The target is a thioredoxin-like fold domain-containing protein from Gammaproteobacteria.

Target sequence: MKKITVYGSGCAACHKLKKLVENLIKENNVTAEVQYSDNFAEMAKLGILSVPAIAIDGQVKSSGSIPKRDEILKWLI

Starting nanobody, numbered sequentially along the chain: QVQLVESGGGLVQAGDSLTLSCAASGRTISTYILGWFRQHPGKEREFVASIYPGDGRTYYADSVKGRFTISRDDVKNMVYLQMNSLKPEDTAVYYCAAVKLRRGGPYGYYEIYWGQGTQVTVSS

Here is the predicted structure of the unmutated complex.
């Protein structure tokens, strides 16, 4: 089971990425746990300074952009 | 632009306590997330502690939790780090940080203003 964290600040792109990840998980029947965090300390520990960001199993996959859906799917499957 | 100057570093023995101070100027700190980072020899800076504006919520790295306490005085424009039960592993240059969330259209980014650092050396 994958643990997915979307890091954000309440920005518009942050909400879009959270929704995109949730929809992709649902549409593809992925077994995953999804969390959203706006905690600067958590981001600082991972070296994240631009939001939205996405980490999967504690590894940062993207920051400062919304990845394409195909790219996100590659990380999930 | 906020400017930060740390003081209070020095050489101490394991088990000692030490208080770091950080004086801010140029801007009031009342809307900033404030923090302390440290850099061990040959390594990258790592997060130590943060304190939020408003509610004053604090967060700590696991390695210092229970031993270190961050505080802020928005009236005096000061940030503090109380370090108790110091260990040789705490030896590092300590940096005060002021953090502001900026907007880039629909995106966000954290802008960090750094002090120049203060050396803390803990001998066994």
């Amino acid at each position: 089971m994958k643990k997915i964290t979307v890091y954000g600040s309440g920005c518009a792109a942050c909400h879009k990425l959270k929704k995109l990840v949730e929809n992709l998980i649902k549409e593809n029947n992925v077994t995953a746990e999804v969390q959203y965090s706006d905690n600067f300390a958590e981001m600082a520990k991972l070296g994240i300074l631009s939001v939205p960001a996405i980490a999967i199993d504690g590894q940062v996959k993207s920051s400062g952009s919304i990845p394409k859906r195909d790219e996100i799917l590659k990380w999930l499957i | 632009q906020v400017q930060l100057v740390e003081s209070g570093g020095g050489l101490v023995q394991a088990g000692d306590s030490l208080t770091l101070s950080c004086a801010a100027s140029g801007r009031t700190i009342s809307t900033y997330i404030l923090g302390w980072f440290r850099q061990h020899p040959g390594k990258e800076r790592e997060f130590v502690a943060s304190i939020y504006p408003g509610d004053g919520r604090t967060y700590y790295a696991d390695s210092v939790k229970g031993r270190f306490t961050i505080s802020r005085d928005d009236v005096k424009n000061m940030v503090y780090l109380q370090m108790n039960s110091l260990k040789p592993e705490d030896t590092a240059v300590y940096y005060c940080a002021a953090v502001k969330l900026r907007r880039g259209g629909p995106y966000g980014y954290y802008e960090i203003y750094w002090g120049q650092g203060t050396q803390v050396t803990v001998s066994s």

All structures and binding outcomes here come from computer prediction, and none was measured.

## Positions 107 and 112

The first mutant combined Y107→F and I112→Y, both in the nanobody's CDR3. Next to the starting design, it was predicted to bind better, and it became the working design.

F107 lay against target A13, P52, G64 and S65, just as the tyrosine had. Y112 kept the isoleucine's contact with target L49 and also reached target F40. Elsewhere, binder S50 picked up target F40, while binder Y110 lost its side-chain contact with target L49. Fuller coverage of the hydrophobic F40 ring may explain the gain, though neither mutation was tested alone.

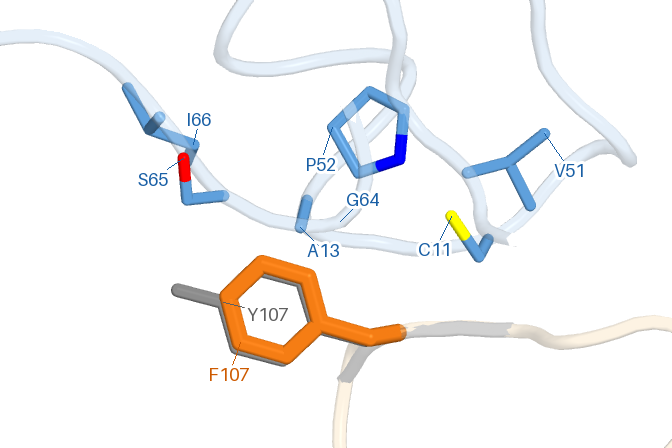
Y107→F near target A13, P52, G64 and S65, with the old side chain gray, the new one orange and target residues blue. Here and below, any dashes link polar atoms that lie close in one sampled model; the text counts only contacts that most of the models share.

## Positions 109 and 110

With Y109→H and Y110→W in CDR3, predicted binding stayed about level with the working design, and neither was adopted.

Y109 had rested on target S50. Histidine hydrogen-bonded to that serine and to the backbone of target L49, which it also leaned against. W110 kept the contacts with target F40 and M43 and the backbone bond to L49, and restored packing on L49. The added contacts brought no net benefit.

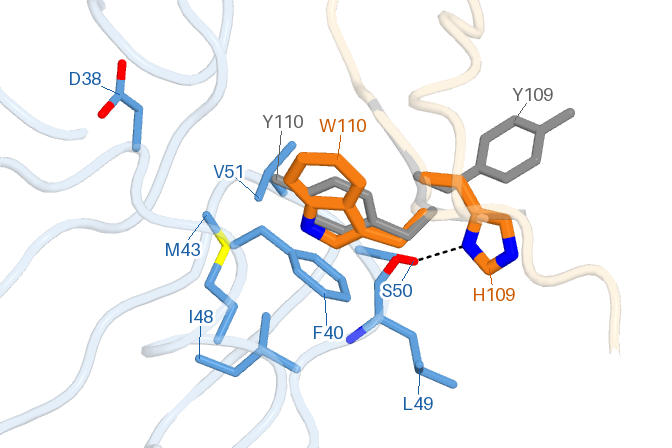
Y110→W and Y109→H beside target F40, M43, L49 and S50.

## Positions 50 and 106

The modelled grip of the mutant carrying S50→G in CDR2 and P106→F in CDR3 loosened sharply.

Glycine gave up the serine's contact with target F40. P106 had made backbone hydrogen bonds to target A12 and A13. Phenylalanine touched both, along with target I66, but kept only the A13 bond. Binder R103 gained a bond to the backbone of target S9. The new contacts apparently could not make up for those lost, or for proline's stiffening of the loop.

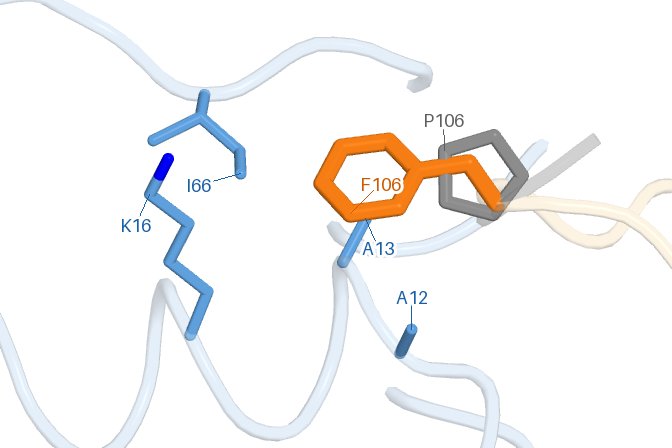
P106→F near target A12, A13 and I66.

## Positions 108 and 112

Next to the working design, the CDR3 mutant with G108→D and Y112→K was predicted to bind far worse.

No reliable complex emerged, so only the old contacts offer clues. G108 had bonded backbone to backbone with target V51, and Y112 had covered target F40 and L49. Burying a charge at either spot would probably be costly.

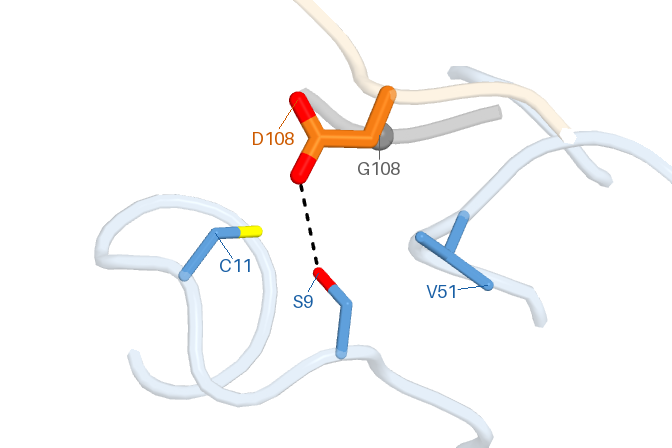
G108→D near target S9, C11 and V51.

## Positions 109 and 112

For Y109→S with Y112→T, computed binding deteriorated badly.

The model could not place this mutant with confidence. The two CDR3 tyrosines had lain on target S50 and on target F40 and L49, respectively, and small polar side chains would likely leave much of that surface uncovered.

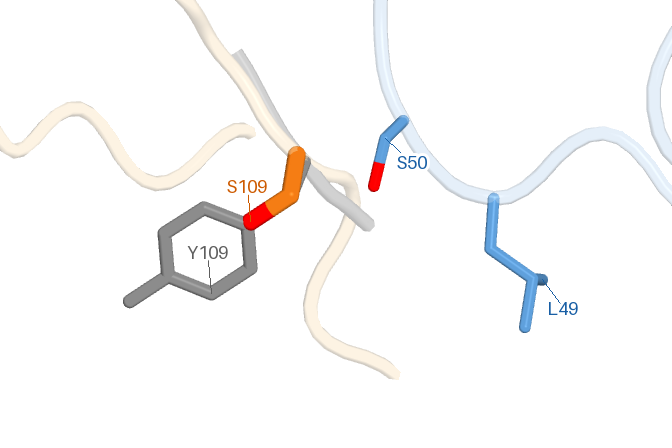
Y109→S beside target L49 and S50.

## Positions 99 and 108

With V99→H and G108→H in CDR3, the predicted hold on the target became much weaker.

The binding position was left uncertain. V99 had given target F40 a compact, nonpolar neighbor, and G108 had come close enough to bond with the backbone of target V51. Histidine may be too bulky or polar for either place.

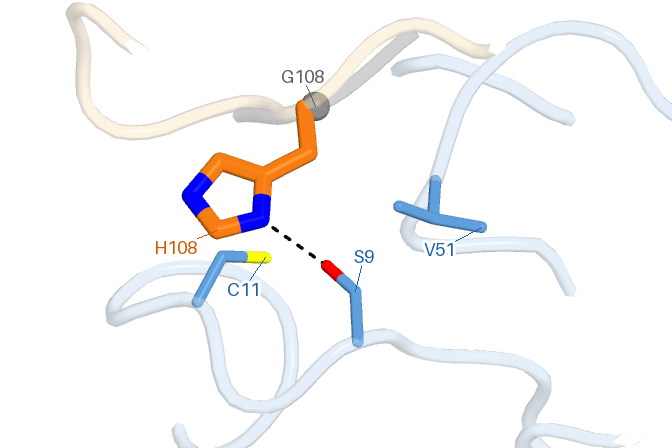
G108→H near target S9, C11 and V51.

## Positions 108 and 110

The mutant with G108→A and Y110→W was predicted to bind better than the working design, and both CDR3 mutations were carried forward.

Alanine preserved the backbone bond to target V51 and may have steadied the loop. Tryptophan again added target L49 to its packing on F40 and M43, with the backbone bond to L49 intact. Y110→W had brought no net gain alongside Y109→H, so either alanine helped here or histidine had masked a benefit there.

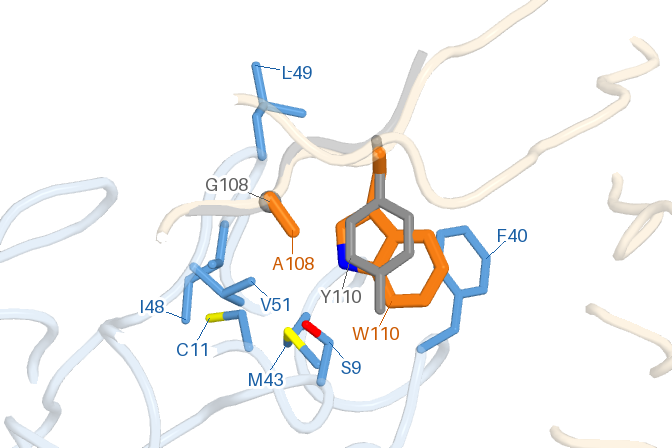
Y110→W and G108→A among target F40, M43, L49 and V51.

## Positions 33 and 101

For I33→M in CDR1 with L101→V in CDR3, expected binding fell steeply.

I33 had touched target F40, and L101 had touched target S9. Both swaps stayed hydrophobic, yet no dependable complex was found. Shape may matter, since methionine is more flexible and valine shorter, but the contacts do not settle it.

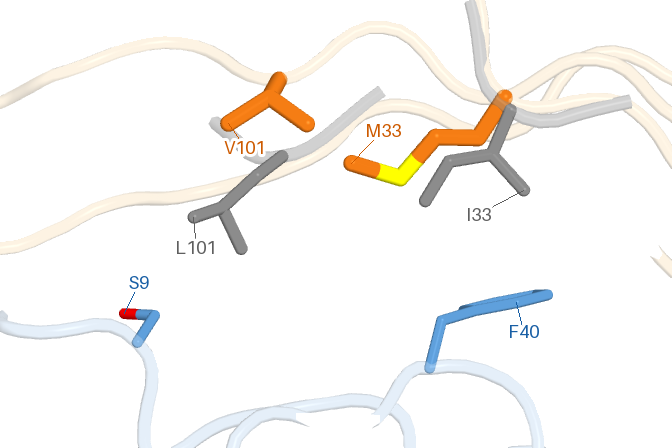
I33→M and L101→V near target F40 and S9, with the mutant overlaid on the earlier design's pose.

## Positions 103 and 107

The modelled grip loosened with R103→T and F107→Y, both in CDR3.

R103 had only grazed target C11, and threonine made no lasting contact. Y107 kept target A13, P52 and S65 but lost G64, while binder P106 lost its backbone bond to target A13. That suggests a small shift in the loop, which either mutation could have caused.

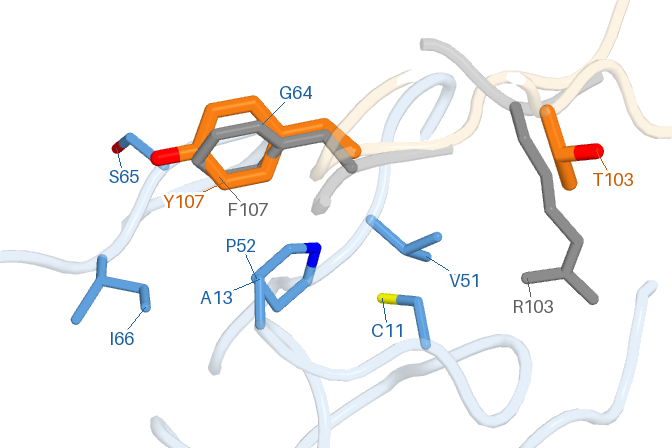
F107→Y and R103→T near target C11, A13, P52, G64 and S65.

## Positions 106 and 110

Next to the working design, the mutant with P106→S and W110→L was predicted to bind much more weakly.

It had no trustworthy docked structure. P106 had bonded to the backbone of target A12 and A13, while W110 spanned target F40, M43 and L49. A floppier CDR3 and a smaller hydrophobic side chain could each have undermined those anchors.

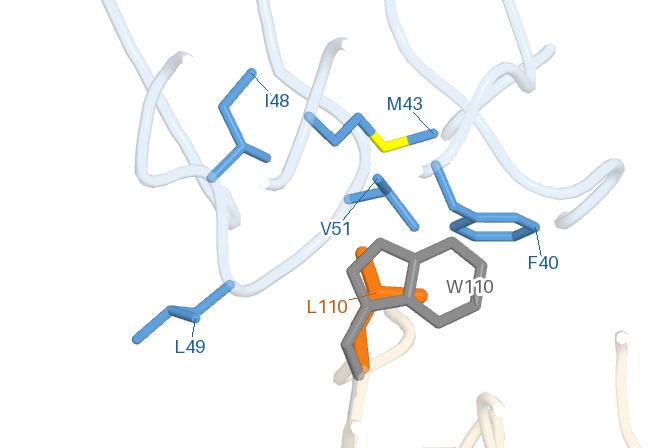
W110→L beside target F40, M43 and L49.

## Positions 52 and 104

With Y52→L in CDR2 and G104→L in CDR3, computed binding improved, and this mutant became the working design.

Y52 had hydrogen-bonded to the backbone of target F40, whereas leucine made no stable contact. Position 104 had no consistent hold on the target before or after. The contacts do not explain the gain, although an effect on loop shape is possible.

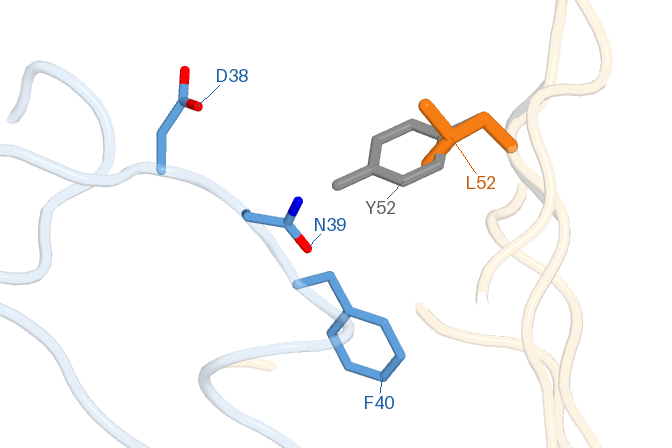
Y52→L near target D38, N39 and F40.

## Positions 109 and 112 again

The predicted grip of the CDR3 mutant with Y109→R and Y112→W slackened greatly.

The model gave no convincing complex. Y109 had rested on target S50, and Y112 by now packed only against target F40. Arginine brought a flexible, charged chain and tryptophan a larger ring, and either may have fitted poorly.

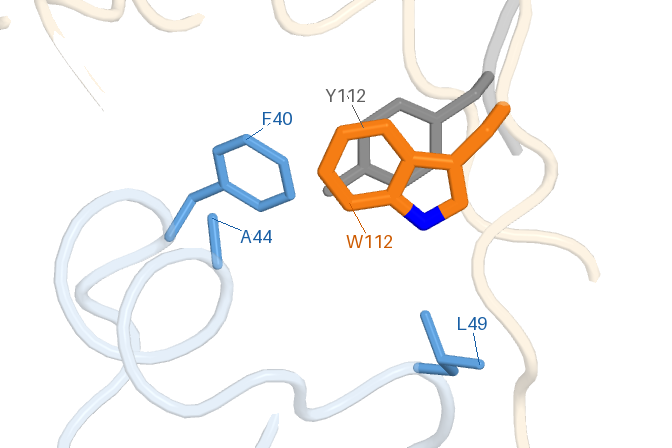
Y112→W near target F40, A44 and L49.

## Positions 59 and 108

The mutant with Y59→E in CDR2 and A108→T in CDR3 was predicted to bind worse than the working design.

Y59 had lain against target N39 and A41. Glutamate kept A41 and hydrogen-bonded to N39. T108 retained the backbone bond to target V51 and added a bond to target S9. These new bonds may not have repaid the cost of pulling polar groups out of water, or threonine's branch may have crowded the loop.

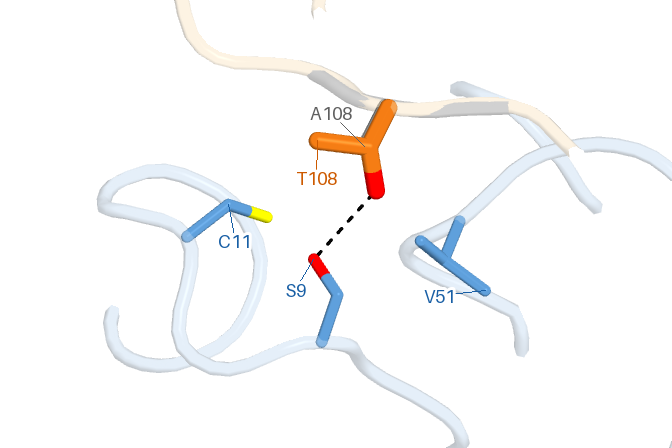
A108→T near target S9, C11 and V51.

## Positions 107 and 109

For F107→N with Y109→F in CDR3, modelled binding dropped a long way.

No clear binding position was found. F107 had covered target A13, P52, G64 and S65, a patch that small, polar asparagine would struggle to fill. That seems the likelier cause, as the residue facing target S50 lost only a hydroxyl, but the effects were not separated.

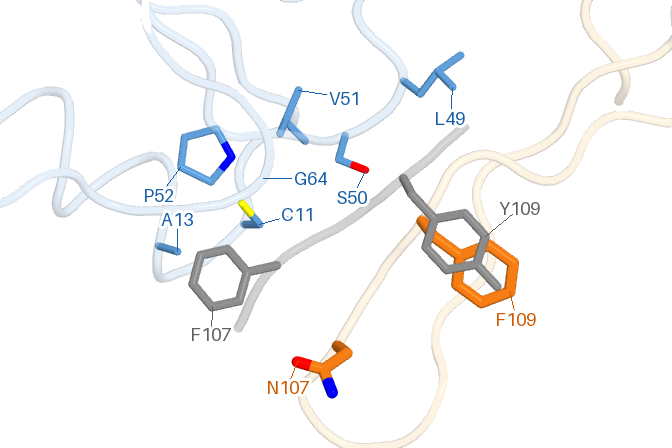
F107→N and Y109→F near target A13, S50, P52 and G64, with the mutant overlaid on the earlier design's pose.

## Positions 59 and 112

With Y59→N in CDR2 and Y112→K in CDR3, the computed hold on the target weakened drastically.

The complex could not be modelled reliably. The mutations removed one ring from target N39 and A41 and another from target F40, where a charged lysine was probably a poor substitute.

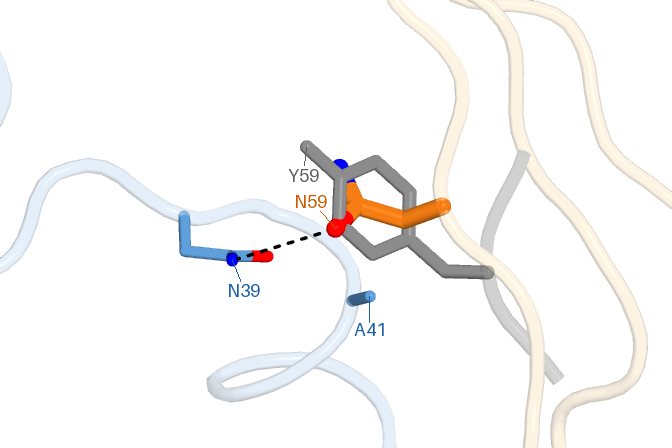
Y59→N beside target N39 and A41.

## Positions 33 and 99

Next to the working design, the mutant with I33→V in CDR1 and V99→R in CDR3 was predicted to bind far worse.

It found no secure placement. Both original residues had pressed against target F40. Shortening one and making the other long and charged likely disrupted the nonpolar pocket around that ring.

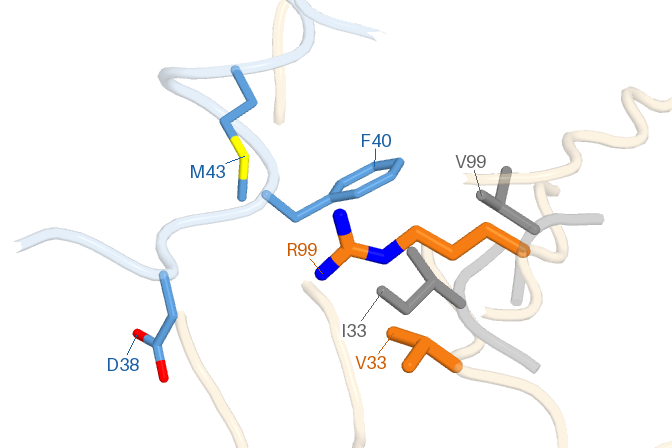
V99→R and I33→V near target D38, F40 and M43.

## Positions 106 and 112

For P106→L with Y112→G in CDR3, predicted binding deteriorated severely.

The docking was again uncertain. Leucine lacks the rigidity that may have aligned P106 with the backbone of target A12 and A13, and glycine has no side chain to lay on target F40.

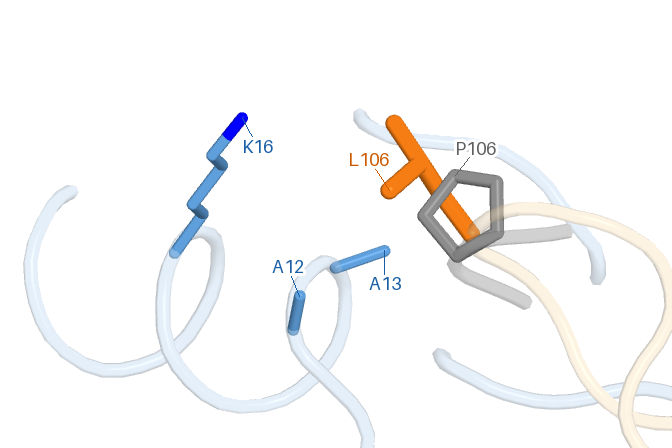
P106→L near target A12, A13 and K16.

## Positions 59 and 107

With Y59→N in CDR2 and F107→Y in CDR3, the modelled grip neither tightened nor loosened appreciably, and the working design stayed as it was.

N59 kept target A41, lost N39 and hydrogen-bonded to target K45. Y107 matched phenylalanine's contacts with target A13, P52, G64 and S65. Both swaps thus looked tolerable, which points toward Y112→K and R103→T as the likelier causes of the losses in their earlier pairings.

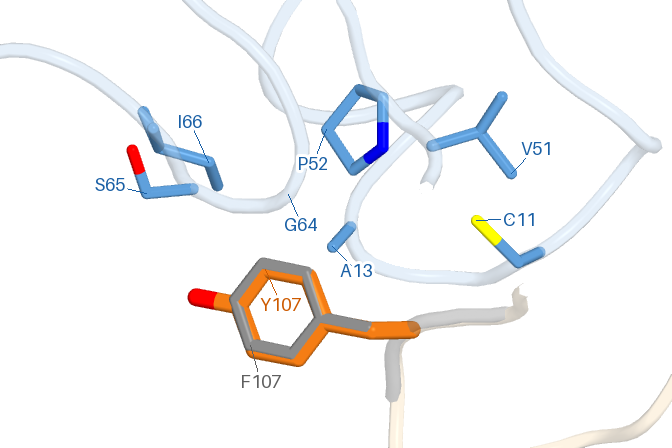
F107→Y near target A13, P52, G64 and S65.

## Another pairing at 109 and 112

The CDR3 mutant with Y109→F and Y112→W was predicted to bind much worse than the working design.

Rings remained at the positions that had faced target S50 and F40, yet no credible complex formed. Tryptophan may be too large at 112, or the hydroxyl at 109 may matter. Each mutation had appeared in another failed pair, so the cause remains open.

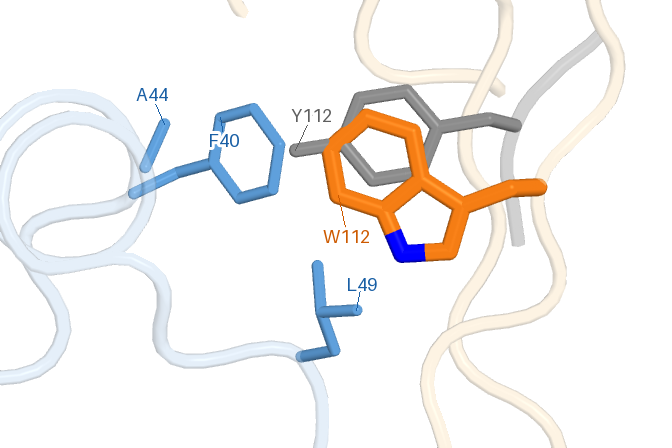
Y112→W beside target F40, A44 and L49.

## The resulting design

The best design carried Y52→L, G104→L, Y107→F, G108→A, Y110→W and I112→Y. It had a confidently modelled interface and was predicted to bind far better than the starting nanobody.

Its sequence: QVQLVESGGGLVQAGDSLTLSCAASGRTISTYILGWFRQHPGKEREFVASILPGDGRTYYADSVKGRFTISRDDVKNMVYLQMNSLKPEDTAVYYCAAVKLRRLGPFAYWEYYWGQGTQVTVSS

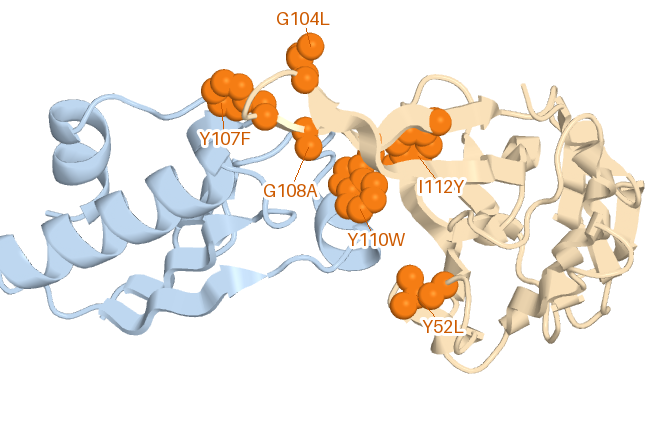
The whole final complex, with the target pale blue, the binder pale orange and side chains that differ from the start as orange spheres.

## What this target wants

The predictions favor a close, largely nonpolar pocket around target F40, built from binder I33, S50, V99, W110 and Y112, with W110 extending over target M43 and L49. Nearby, framework F37 and F47 cover target A44, and F47 also reaches target A41 and K45.

They also favor a CDR3 that pairs with the target's backbone, through binder P106 to target A12 and A13, A108 to V51, and W110 to L49. That suggests proline at 106 and a very small residue at 108, with phenylalanine or tyrosine between them over target P52. Against target S50, binder position 109 accepted tyrosine or histidine. At the edge, position 59 tolerated asparagine, and the hydrogen bond from binder Y52 appeared dispensable.

Because the mutations came in pairs, individual rules remain inferences. Still, the predictions argue against charged residues around target F40, bulk or charge at binder 108, replacing P106 or Y112, and shrinking the rings at 107 and 110. Extra hydrogen bonds were no guarantee of better predicted binding.